# Binding a helix and its adjoining loop on a DUF1330 protein

A surface where a helix unwinds into a loop poses a mixed chemical problem: its exposed backbone needs hydrogen-bond partners when water is displaced, while neighbouring nonpolar side chains need close packing. The site considered here, on a DUF1330 domain-containing protein from Pleosporales, ran from a helix through such a loop into a strand.

Target sequence: MPCLPINYTALAEASKSFDPTTPIYMLNLLKYRPQATYLPEHAALAGEPCTGPDAWHRYVTALGPLLPTGAARFFVGNVVAEAVVPKGESWDVVGINVYPSLDAFRKMVESRQYQEGAMPHRLAALEDFRLVVLDKLEF

Starting minibinder, 81 residues: MRRLEDLSPEEREELKKKLEKINENFYFKGQGQPGAEKKLEEELRKKSPEEIRLLYELMLELPWNPDNALFKIIKKVYEEL

All structures and binding effects described here were computed, and none was measured experimentally. In each round, edits were made to the best design so far, termed the template, and the variant was compared with it.

## The first helix and the loop beyond it

In round 1, the binder carrying Y27F was predicted to bind about as before. Its Tyr27 had rested against target Leu67. Phe27 also reached Ala71, Ala72, Arg73 and Asn97, and formed a backbone-to-backbone hydrogen bond with Arg73. The broader contact brought no clear advantage, and the template was retained.

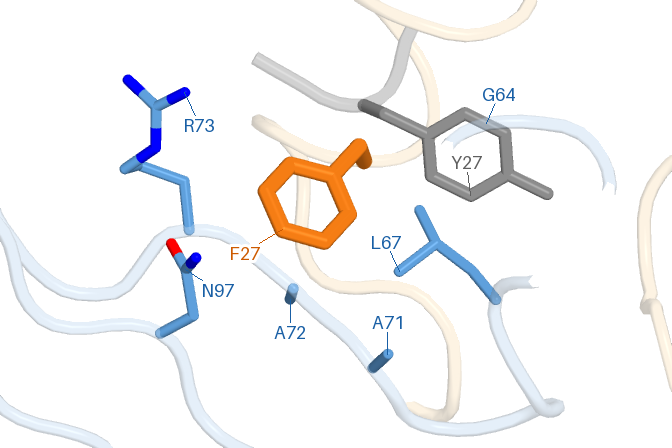
Y27F, with the old side chain in gray, the new in orange, and target residues including Leu67, Arg73 and Asn97 in blue. These views use one predicted model apiece and draw its polar contacts as dashes; the discussion ignores those that don't recur across predictions.

When N23L, K29W and G32E were introduced in round 2, predicted affinity held. Leu23 lay against target Gly64, as Asn23 had, while neither Trp29 nor Glu32 engaged the target steadily. Binder Gln31 lost its hydrogen bond to the backbone of target Ala71 without evident net cost. The edits were not carried forward.

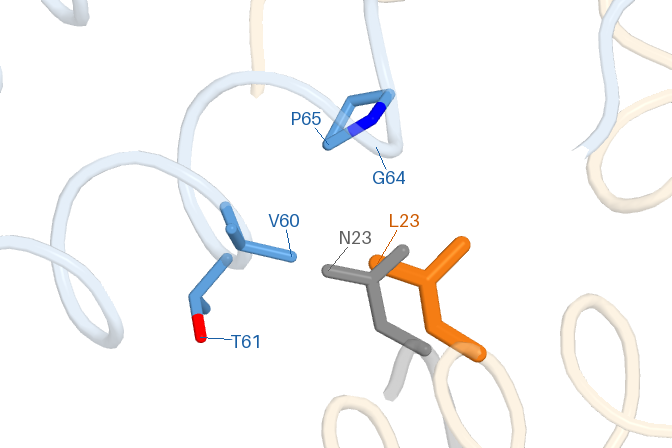
N23L beside target Val60, Thr61, Gly64 and Pro65.

## The backbone-binding loop and its surroundings

The edits of round 3, K29E, N68S and A69T, amounted to a predicted loss for binding. Binder Asn68 had hydrogen-bonded to the backbone of target Gly64, Pro65 and Leu67, whereas Ala69 only grazed the target and Lys29 made no lasting contact. The variant could not be placed reliably. Serine may have been too short to replace the amide, although the edits were not separated. The template stood.

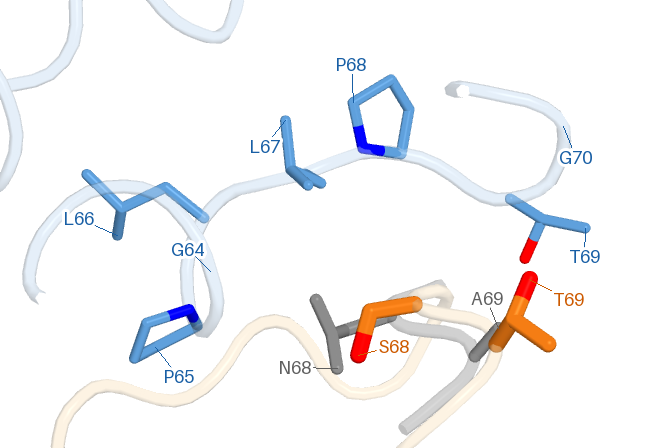
N68S and A69T with the target segment from Gly64 to Gly70.

Following N68I alone in round 4, the complex showed impaired predicted binding and no dependable arrangement. Isoleucine has a branched, nonpolar side chain that cannot donate hydrogen bonds, so it presumably left the end of the target helix without a polar partner. Asn68 was kept.

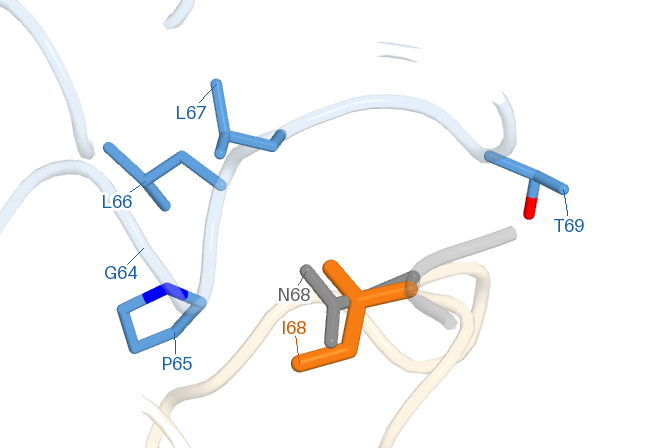
N68I near target Gly64, Pro65, Leu66 and Leu67.

Round 5 evaluated Y27F, N65L and K72Y, which together hurt predicted binding and were discarded. Binder Asn65 had paired its backbone with that of target Pro65, and had both touched Leu66 and hydrogen-bonded to its backbone. Lys72 had only brushed target Thr69. The variant's binding mode was uncertain, but since Y27F alone had been neutral, suspicion fell on the other two edits.

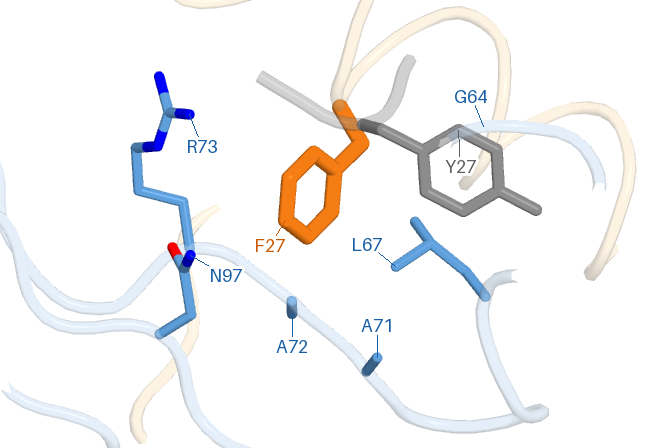
Y27F among target Leu67, Ala71, Ala72, Arg73 and Asn97.

With E20R, F28L and D67Y in round 6, the binder was predicted to bind less readily. In the template, Glu20 met target Thr61, Phe28 covered Val60, and Asp67 hydrogen-bonded to Thr69 through both backbone and side chain. No trustworthy complex emerged, so the loss could not be assigned among a reversed charge, a smaller hydrophobe and a bulky ring replacing a carboxylate. None was adopted.

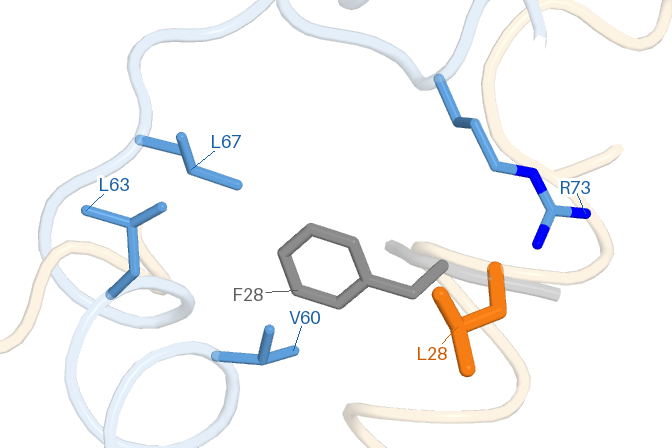
F28L, with the variant laid onto the earlier design's pose, beside target Val60, Leu63, Leu67 and Arg73.

When N68H was introduced in round 7, predicted affinity fell, and the binder found no well-defined position. Histidine can donate hydrogen bonds, but its ring probably could not present them to the target backbone as the compact amide had. Polarity alone appeared insufficient, and Asn68 remained.

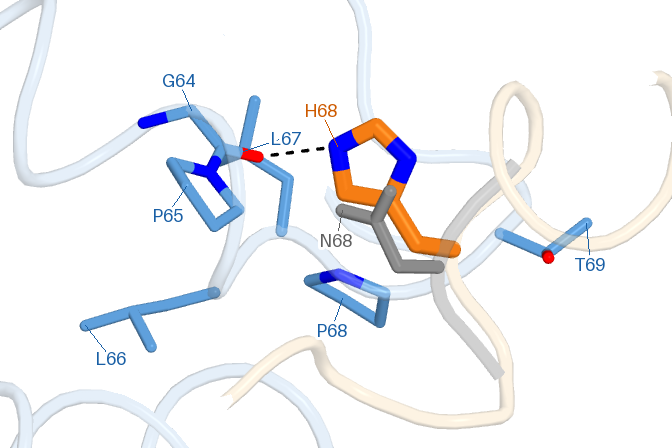
N68H with target residues Gly64 through Thr69.

## The loop facing target Ala72

G32N, in round 8, represented a predicted gain for binding and entered the template. Like the glycine before it, binder Asn32 made only glancing contact with target Ala72, so the contacts did not explain the gain. Replacing a flexible glycine may have altered the conformations available to the loop.

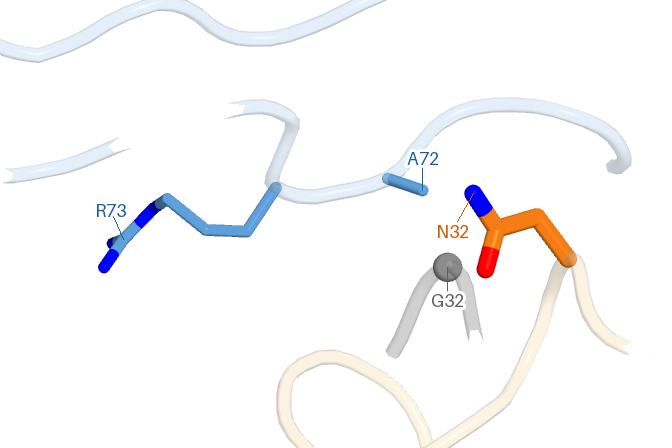
G32N beside target Ala72 and Arg73.

Following Q31G in round 9, the complex showed greatly improved predicted binding. Binder Gln31 gave up its hydrogen bond to the Ala71 backbone, and Gly31 scarcely reached target Ala72. Meanwhile, binder Asn32 settled against target Gly70, and binder Phe28 lost contact with Val60. Glycine tolerates backbone angles that other residues resist, and may have let the loop seat its neighbour better. The design carrying Q31G and G32N became the template.

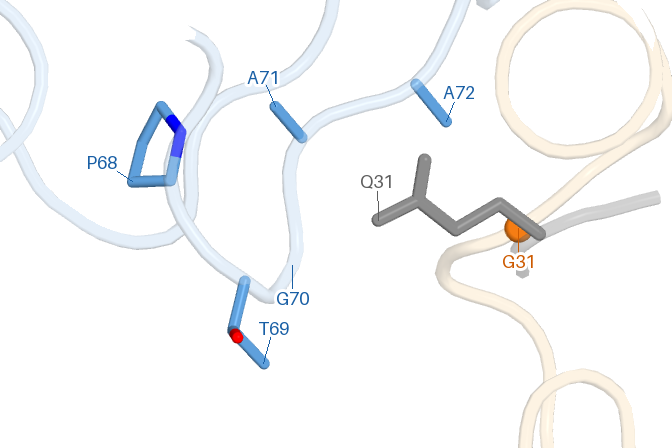
Q31G with the target stretch from Pro68 to Ala72.

## Contacts along the target's helix, loop and strands

Round 10 tested E24Y, which hurt predicted binding. Binder Glu24 had hydrogen-bonded to target Thr61 in this template, whereas Tyr24 leaned on His57 and Val60. Binder Phe28 regained Val60, but Tyr27 lost its packing against target Arg73, and Asn32 left Gly70. The larger ring seemed to trade a polar bond for packing that disturbed other contacts, and it was not retained.

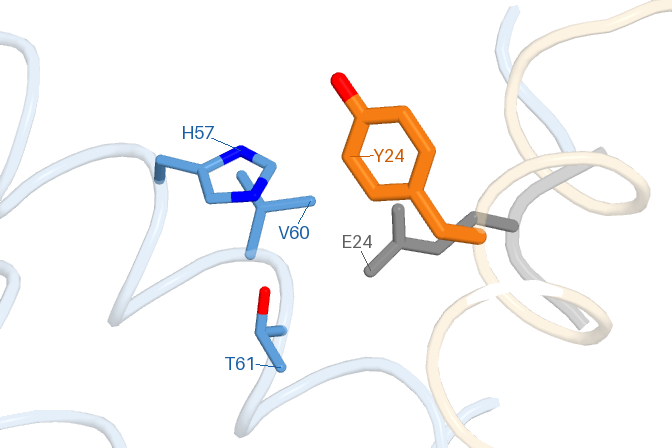
E24Y against target His57, Val60 and Thr61.

Bearing N65V in round 11, the binder was predicted to bind far less readily, with no reliable placement on the target. Valine could not reproduce the side-chain hydrogen bond from binder Asn65 to the backbone of target Leu66. The leucine of round 5 shared that limitation, suggesting that hydrophobic contact was no substitute for the amide. Asn65 stayed.

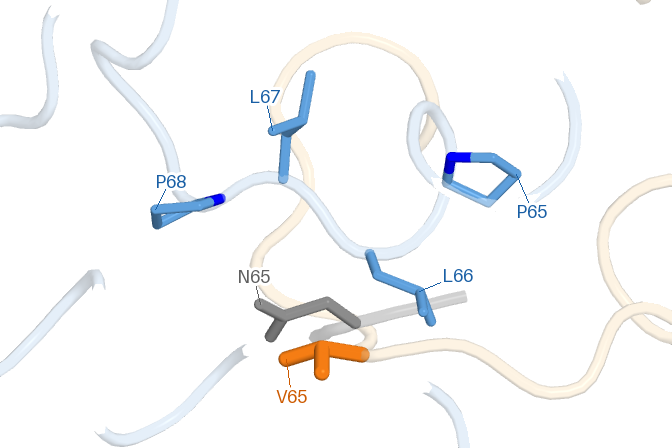
N65V beside target Pro65, Leu66, Leu67 and Pro68.

When A69L was introduced in round 12, expected affinity fell. Leu69 preserved the alanine's packing and backbone hydrogen bond with target Thr69. Elsewhere, binder Phe28 regained Val60, but Tyr27 no longer packed against target Arg73, and Asn32 lost Gly70 and Ala72. The resemblance to round 10 suggested that added bulk had shifted the binder, and the template kept Ala69.

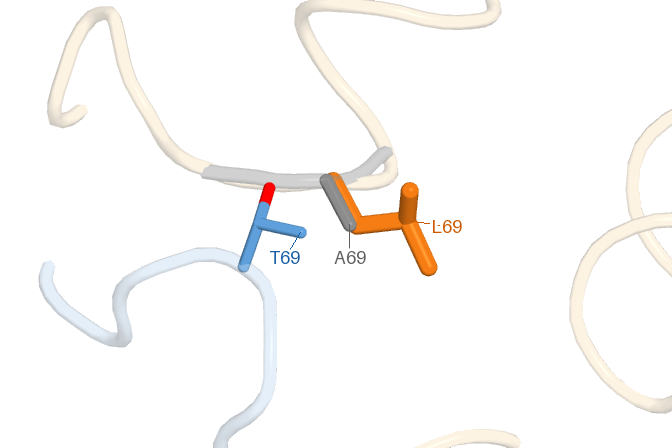
A69L next to target Thr69.

E20T, in round 13, was essentially without consequence for predicted binding. Thr20 lacked the contact that binder Glu20 had made with target Thr61, and binder Tyr27 ceased to pack against Asn97. Both contacts therefore appeared dispensable in this setting, and the template was unchanged.

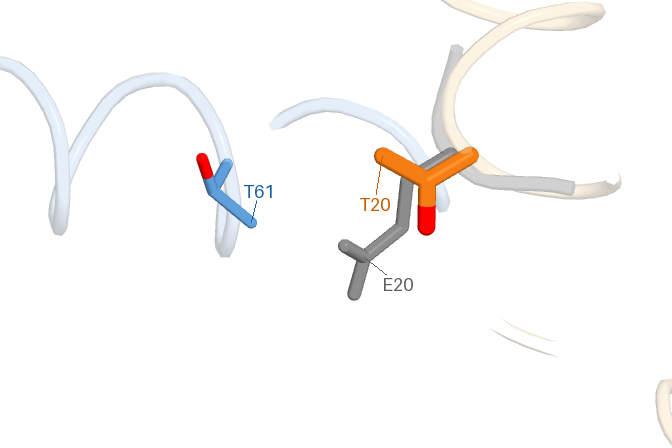
E20T near target Thr61.

Following K72Y in round 14, the modelled complex showed severely impaired binding. Binder Lys72 had by now acquired a hydrogen bond to target Thr69, against which Tyr72 merely rested. The bond from binder Glu24 to Thr61 and the packing of binder Tyr27 on Asn97 also disappeared. A flexible amine probably suited this threonine better than a rigid ring did, and the lysine was kept.

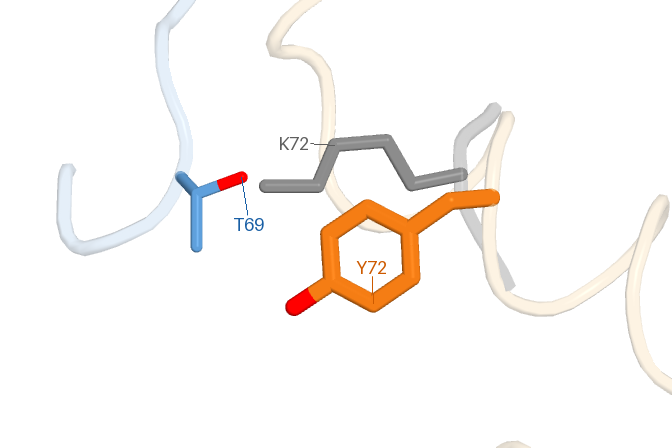
K72Y beside target Thr69.

Round 15 evaluated N68Q, which hurt predicted binding greatly and left the complex without a credible geometry. In the template, binder Asn68 bridged the backbones of target Gly64 and Leu67. Glutamine offers the same amide one methylene farther out, so the result implied that reach mattered as well as chemistry. The edit was rejected.

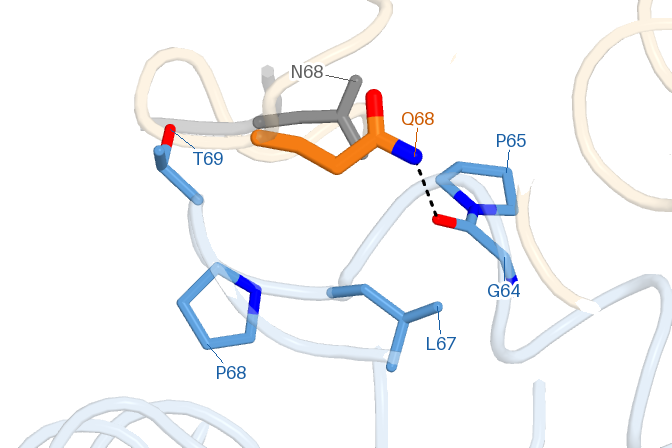
N68Q with target Gly64, Pro65, Leu67, Pro68 and Thr69.

With Y27F, L62I and L81Q in round 16, the binder was predicted to bind more readily, and all three were adopted. Phe27 kept the tyrosine's contacts with target Leu67, Ala71, Ala72, Arg73 and Asn97, including the backbone pairing with Arg73, but lacked its hydrogen bond to Asn97. Ile62 reached target Pro65, which Leu62 had not, while position 81 still made no steady contact. Binder Asp67 gained a hydrogen bond to the Thr69 backbone as Ala69 lost its packing there. The new nonpolar contact with proline was a plausible contributor, but no edit was isolated on this template.

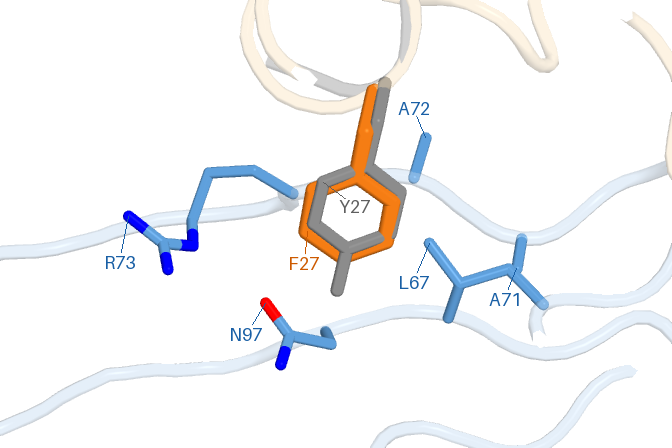
Y27F with target Gly64, Leu67, Ala71, Ala72, Arg73 and Asn97.

## The interface as a whole

The best design came from round 16 and carried Y27F, Q31G, G32N, L62I and L81Q. It was predicted to bind far better than the starting design, and its interface was modelled with confidence.

Final sequence: MRRLEDLSPEEREELKKKLEKINENFFFKGGNQPGAEKKLEEELRKKSPEEIRLLYELMLEIPWNPDNALFKIIKKVYEEQ

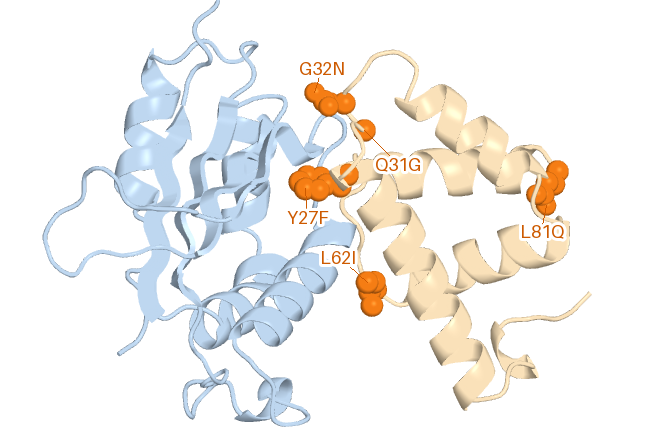
The whole final complex, with the target in pale blue, the binder in pale orange, and side chains that differ from the start as orange spheres.

The predictions favored short polar side chains against the target backbone from Gly64 to Thr69. Binder Asn68 and Asn65 were the clearest cases, since every variant replacing either fared worse. Around target Thr69, they favored a hydrogen-bonding Lys72 and a small Ala69, accompanied by Asp67, whose role was never tested alone.

Toward the target strands, the favored binder placed an aromatic ring at position 27, with no evident need for a hydroxyl, and used Gly31 followed by Asn32, which in the best design contacted target Gly70, Ala72 and Val98. Along the target helix, binder Glu24 bonded to His57 and Thr61, while Phe28 and Ile62 supplied nonpolar contacts of unproven individual value. Position 20 tolerated threonine. The predictions argued against lengthening Asn68, replacing Asn65 or Asn68 with a hydrophobe, and introducing bulky side chains at binder positions 24, 69 or 72.